Substitution trials on a minibinder against a tetracyclin repressor-like protein

The target is a tetracyclin repressor-like C-terminal domain-containing protein from Geodermatophilaceae.

Target sequence: MTASVRPLPVGAIAPFVLPADGGSLAADLHELARVWSSAPDATELRALPADPSARAHEELRRGADRVVDEGLALLLQRARDRGEGVPLRPTWVAVRTVRGLLVSRLLGRPLDPAVVPDLVDRVLLPLLRSGLHPV

Starting binder sequence: MAPLEEILEIFLHDARWQGDLRDAREARHELREYIRDLAEERGSDEAREQAERFIRRIDEGYDEVEAEIAA

Backbone model:
Amino acid sequence: MTASVRPLPVGAIAPFVLPADGGSLAADLHELARVWSSAPDATELRALPADPSARAHEELRRGADRVVDEGLALLLQRARDRGEGVPLRPTWVAVRTVRGLLVSRLLGRPLDPAVVPDLVDRVLLPLLRSGLHPV
Amino acid sequence: MAPLEEILEIFLHDARWQGDLRDAREARHELREYIRDLAEERGSDEAREQAERFIRRIDEGYDEVEAEIAA
Repeated sequence: MTASVRPLPVGAIAPFVLPADGGSLAADLHELARVWSSAPDATELRALPADPSARAHEELRRGADRVVDEGLALLLQRARDRGEGVPLRPTWVAVRTVRGLLVSRLLGRPLDPAVVPDLVDRVLLPLLRSGLHPV
Repeated sequence: MAPLEEILEIFLHDARWQGDLRDAREARHELREYIRDLAEERGSDEAREQAERFIRRIDEGYDEVEAEIAA
């Protein structure tokens, strides 16, 4: 018997959206981006719908949206608790950008490690801190 | 710039995965507005020209994706 029943769709395909607490928003995002640069493992691939039926695909999509929104809100809450000046919730652009990174990784196009430092510092941090301007 | 190019690719991959025409149009609109806001922040004619070029690339990419979704 498997362990107690857990909702699978989001947790199985996005185990890296909740990164370890690195002590700053910047550190958290760098760790998250490092994860997105890695190839997905077998557990993550098995969670993808084998049949792209609209229902299974929609459930995966909604699950990914929820995981990303909750994960980014957690990162922002940690930053706020440390006294960093950040908004209470991520903007829609930030959520979509992060979700797209998750999807790209799972579809076999992980983030190129060479662009990770610039992506975090010039795009993700500004998106999450101000919601408008990459530096 | 490389970061903006990566954002566009990310948005287009996400739109293909979503397969939702309304969502794709909303994402396209939001990305266009984001680029326009960046150009306004800089305020130069050069920044505006760069933004218009990138917006054309956004439109070309989403034209393809939206056509794929509608088929």

All structures and outcomes here are computational predictions, and none has been confirmed by experiment.

Trial 1. D14S is computed to be neutral against the starting design, which remains the running best. D14, on the binder's first helix, forms salt bridges with target R96 and R99, whereas serine only grazes target R99 and G100. The binder shifts, and its P3 leaves target V123. These salt bridges appear dispensable, at least when the replacement is small and polar.

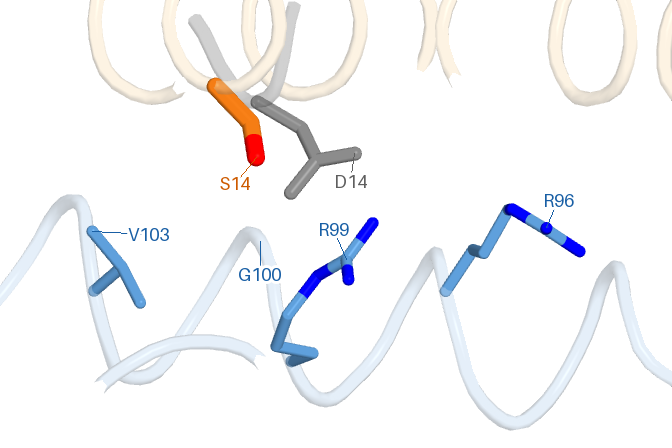
D14S near target R96, R99, G100 and V103, with the old side chain gray, the new one orange and target residues blue. These views use one predicted model apiece and draw its polar contacts as dashes; the discussion ignores those that don't recur across predictions.

Trial 2. E41H makes no appreciable computed difference and is not kept. On the binder's second helix, E41 hydrogen-bonds to target H133, while histidine rests against target L132 instead. Binder P3 loses target V123, and binder W17 loses its backbone hydrogen bond to target H57, without evident net cost.

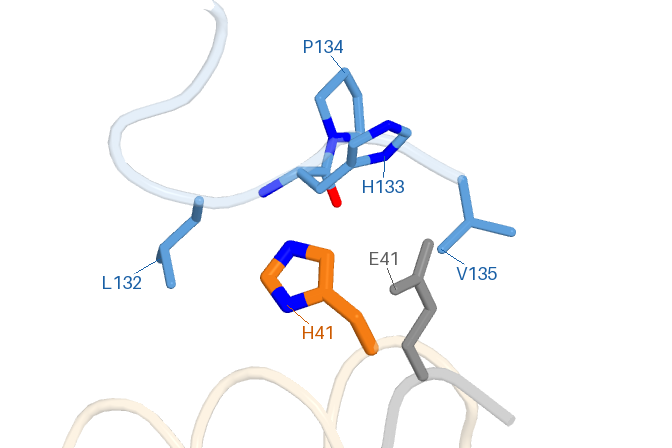
E41H beside target L132, H133, P134 and V135.

Trial 3. D14F is computed to be unfavorable and is set aside. With the aspartate that paired with target R96 and R99 replaced, the binder cannot be placed reliably, so there are no new contacts to read. Since serine also removes the charge and is tolerated, the bulky, nonpolar ring is the likelier problem.

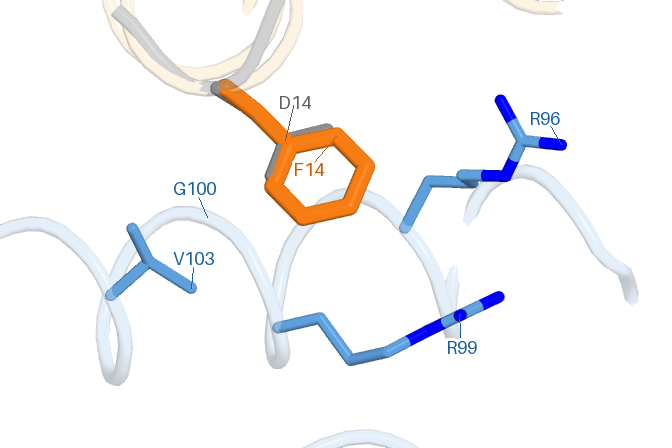
D14F with target R96, R99, G100 and V103.

Trial 4. Q18D comes out level with the running best, which stands. Binder Q18, on the first helix, lies against target R61 and hydrogen-bonds to it. Aspartate keeps the packing and forms a salt bridge instead. Exchanging one polar link to this arginine for another seems to add little.

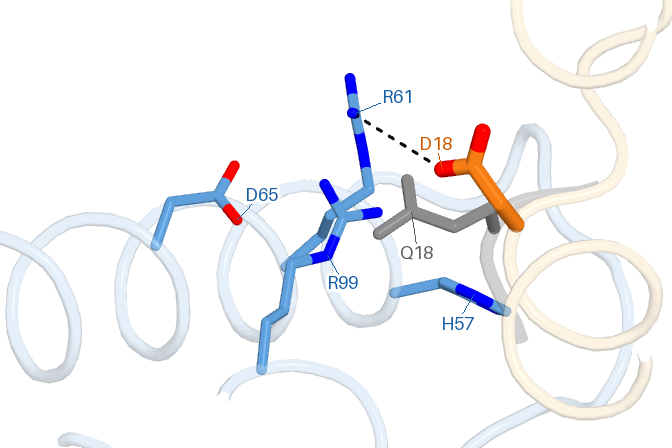
Q18D among target H57, R61, D65 and R99.

Trial 5. For I10D the computed effect is unfavorable, and isoleucine stays. Binder I10 sits on the first helix against target T97, G100 and L101, while the variant has no dependable binding geometry. A carboxylate would probably have to shed water on this largely nonpolar patch, with little in return.

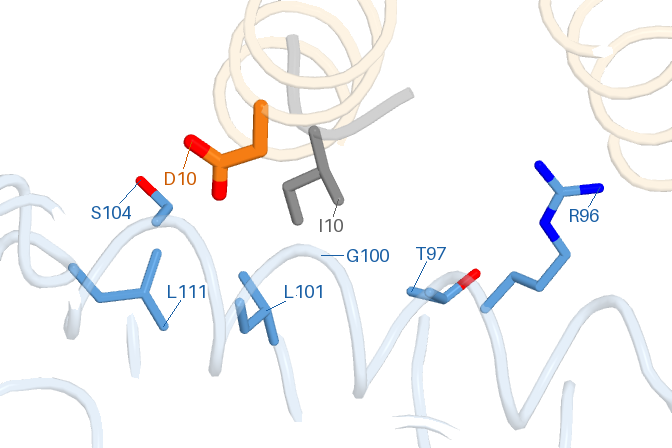
I10D with nearby target residues, including T97, G100 and L101.

Trial 6. E41T is computed to be neutral and is not carried forward. Threonine gives up the glutamate's hydrogen bond to target H133 and finds no lasting partner. Binder P3 also loses its packing with target V123, as does binder W17 with target L60 and R61. Binder position 41 appears to contribute little.

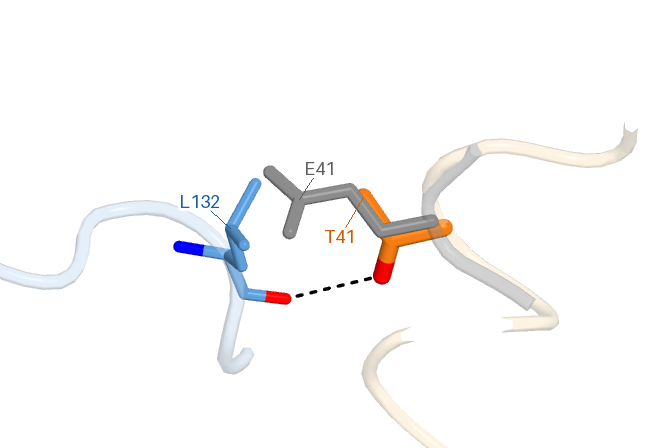
E41T near target L132, with the old binder overlaid on the new pose.

Trial 7. Q18R is computed to be strongly favorable and becomes the running best. Glutamine's hydrogen bond to target R61 goes, but arginine still lies along that residue, despite their like charges, and reaches target D65 to form a salt bridge. The binder shifts, its E26 pairs with target R96, and its D14 loses the salt bridge to target R99. Length and positive charge plausibly explain the gain, though the repositioning may contribute.

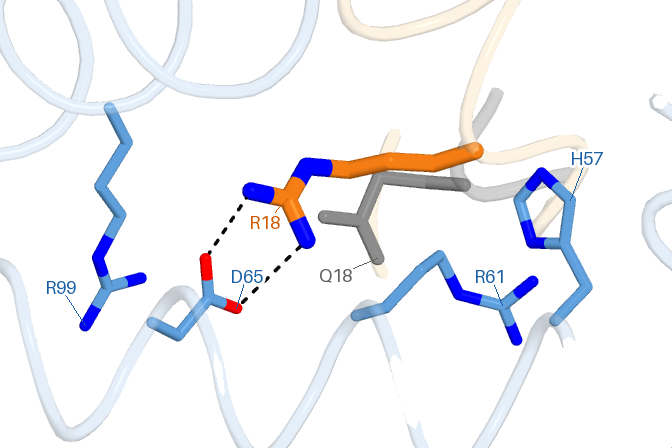
Q18R with target H57, R61, D65 and R99.

Trial 8. I10F, made on the design carrying R18, is computed to be unfavorable and is dropped. Phenylalanine covers target T97, G100 and L101 as isoleucine does, and extends to target L119. Its neighbors rearrange: binder D14 regains target R99 but leaves G100, while binder F11 and P3 lose target T97 and V123, respectively. The larger ring may disturb the close seating of the helix.

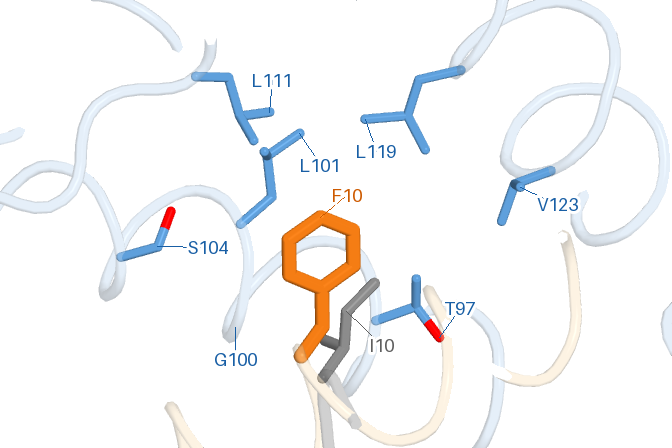
I10F amid target residues including T97, G100, L101 and L119.

Trial 9. R18L has a strongly unfavorable computed effect, so arginine stays. Leucine still touches target R61, and a backbone hydrogen bond to target H57 appears, but it cannot pair with target D65. The binder shifts, and its E26 and A27 lose target R96. Nonpolar packing apparently cannot stand in for the charged tip.

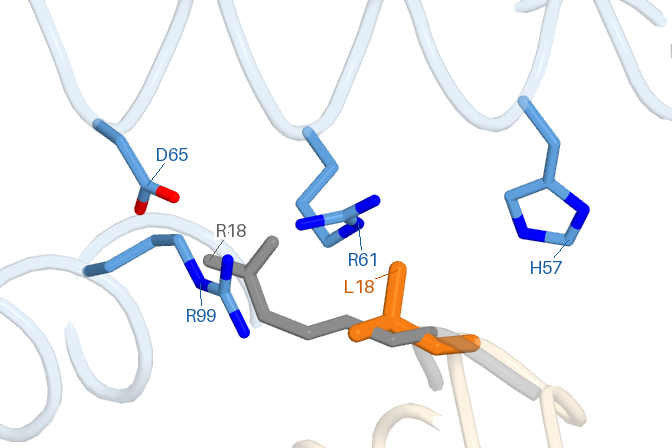
R18L beside target H57, R61, D65 and R99.

Trial 10. D14L is computed to be unfavorable by a wide margin and is discarded. In the running best, binder D14 fits against target G100 and S104 and hydrogen-bonds to the serine. The leucine variant yields no trustworthy placement. Together with D14S and D14F, this suggests a tight spot suited to a small polar side chain.

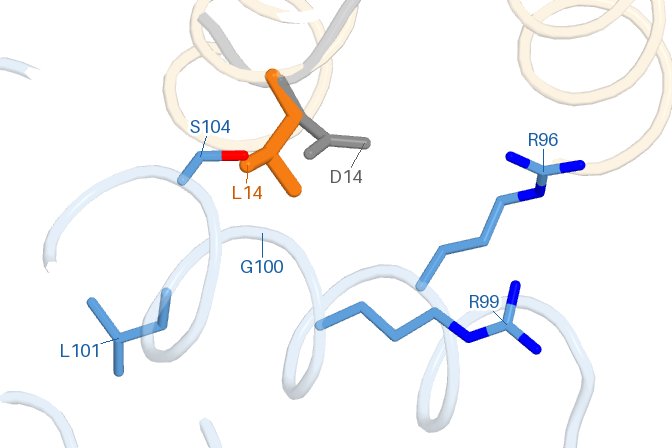
D14L overlaid on the earlier design's pose, with target R96, R99, G100, L101 and S104.

Trial 11. With W17K the prediction is strongly unfavorable, and tryptophan is retained. Binder W17 spreads from the first helix across target H57, R61, V103, S104 and L107. Lysine instead pairs with target D112 in a different binding arrangement. The broad indole ring probably anchors the helix in a way that a slender, charged chain cannot.

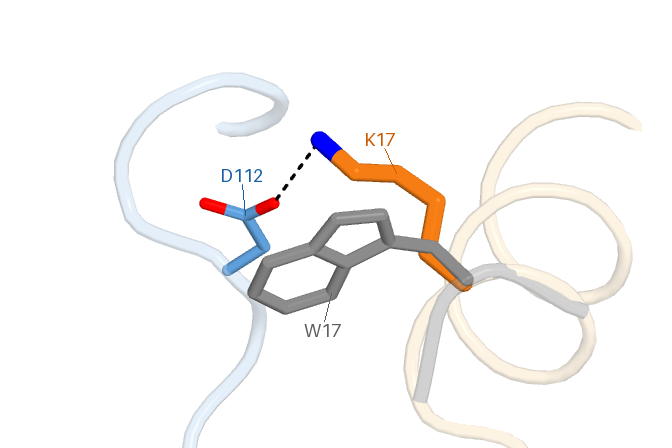
W17K and target D112, with the old binder overlaid on the new pose.

Trial 12. F11N is computed to be favorable and joins Q18R in the running best. Binder F11, on the first helix, leans on target V93, R96 and T97. Asparagine trades that packing for a hydrogen bond to T97, and binder H13 gains contact with target S104. A compact amide may suit the threonine hydroxyl better than a ring does, and may let the helix settle.

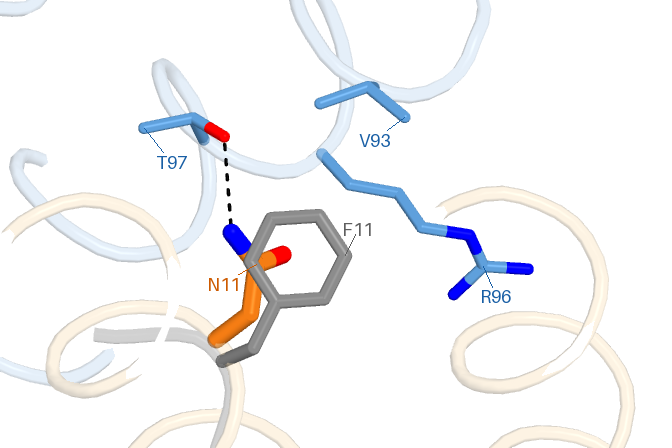
F11N facing target V93, R96 and T97.

Trial 13. R22D leaves the prediction essentially unchanged and is not adopted. Neither arginine nor aspartate at this position on the binder's second helix keeps in touch with the target, which probably explains why reversing the charge matters so little.

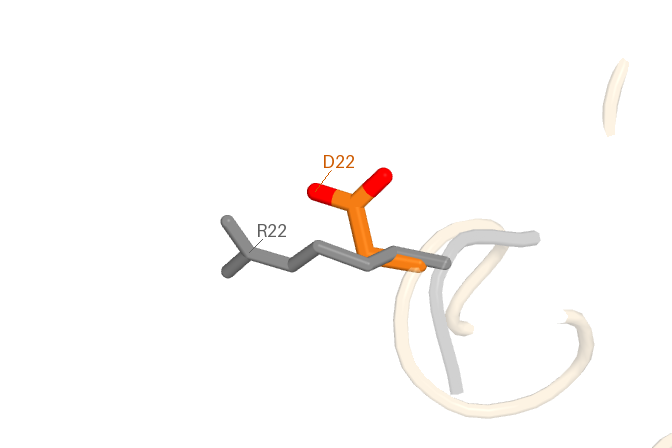
R22D, with no target residue near enough to be drawn.

Trial 14. P3E is computed to be neutral, and the running best holds. Binder P3, in the loop before the first helix, rests on target R122 and V123. Glutamate only brushes target R122 and V135, forming no salt bridge. The proline's packing seems peripheral.

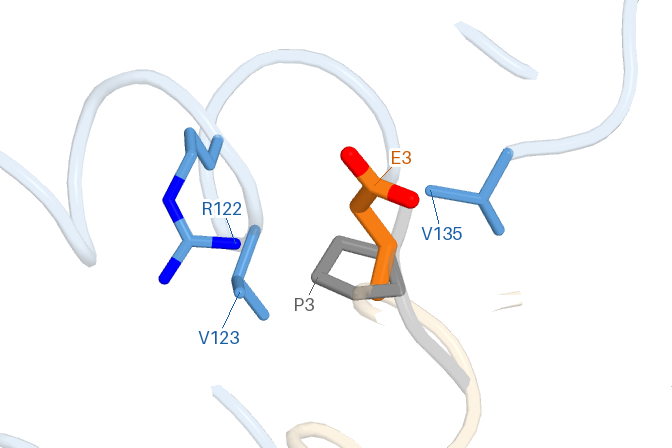
P3E near target R122, V123 and V135.

Trial 15. The computed outcome of E6K is unfavorable, so glutamate stays. Binder E6, early in the first helix, forms a salt bridge with target R122 and touches target V123. Lysine contacts target L119 and V123 but forfeits the charge pair, and binder P3 slips off V123. The likely cost is replacing a complementary charge with one the arginine repels.

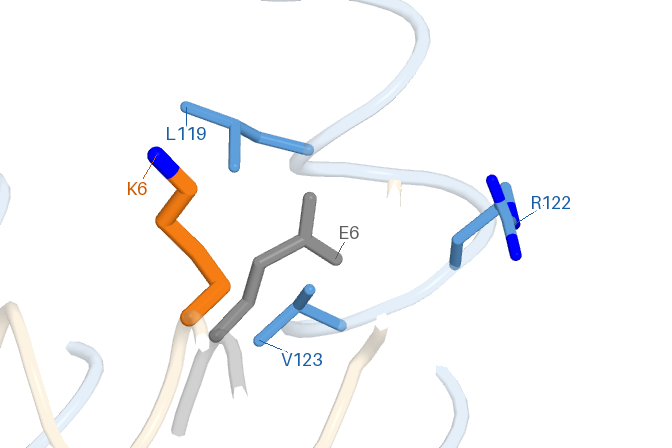
E6K alongside target L119, R122 and V123.

Trial 16. R18F is computed to be strongly unfavorable and is not kept. The ring lies against target L60, R61, R99 and V103, but the salt bridge to target D65 is gone. As the binder shifts, its D14 exchanges the hydrogen bond to target S104 for a salt bridge with target R99, and its H13 leaves target R105. As with leucine, nonpolar contact seems a poor exchange for reaching D65.

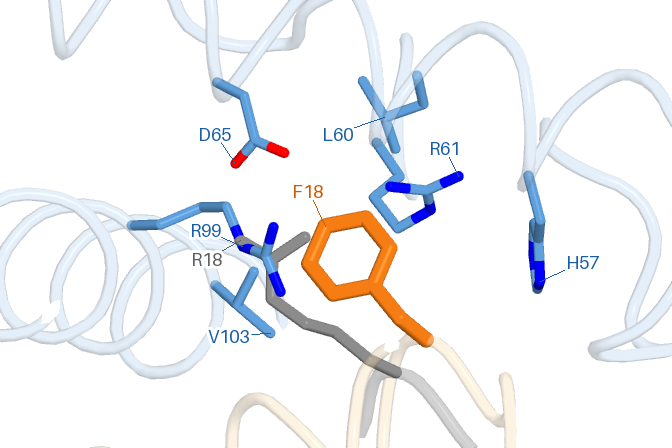
R18F among target H57, L60, R61, D65, R99 and V103.

Trial 17. E41R is neutral in the computation and leaves the running best in place. Binder E41 now lies against target L132, and arginine does the same. With histidine and threonine also tolerated earlier, this position appears indifferent to charge.

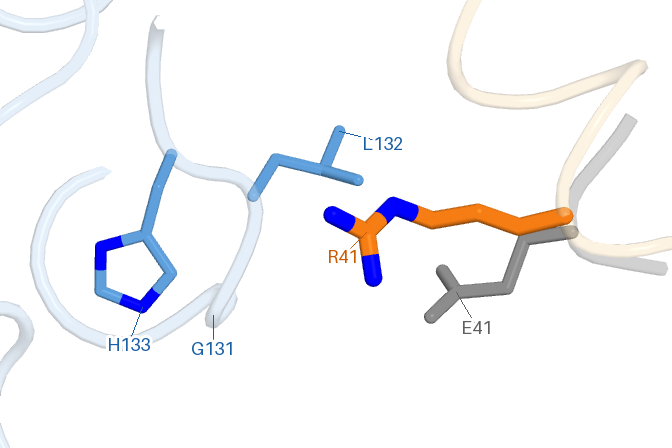
E41R next to target G131, L132 and H133.

The best design overall comes from trial 12 and carries the substitutions F11N and Q18R. It is computed to be far more favorable than the start, and its interface is predicted with confidence.

Final binder sequence: MAPLEEILEINLHDARWRGDLRDAREARHELREYIRDLAEERGSDEAREQAERFIRRIDEGYDEVEAEIAA

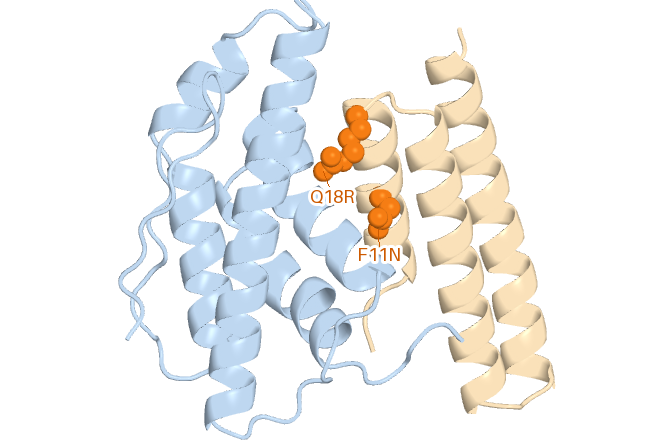
The whole final complex, with the target pale blue, the binder pale orange and the side chains changed by F11N and Q18R as orange spheres.

Against this target, the predictions favor a closely seated first helix with specific polar partners. On the binder, they favor arginine at 18 to reach target D65, tryptophan at 17 over target R61, V103 and S104, asparagine at 11 to hydrogen-bond with target T97, and glutamate at 6 opposite target R122. Around target G100, they prefer isoleucine at binder position 10 and a small polar residue at 14.

In the modelled second helix, binder D23, E26 and E30 pair with target R96, and binder Y34 covers target V93, L127 and L132, although no trial tests these binder residues. Binder positions 3, 22 and 41 tolerate the substitutions tried. The predictions disfavor bulky nonpolar residues at binder positions 14 and 18, an acid or an aromatic ring at 10, and lysine at 6 or 17.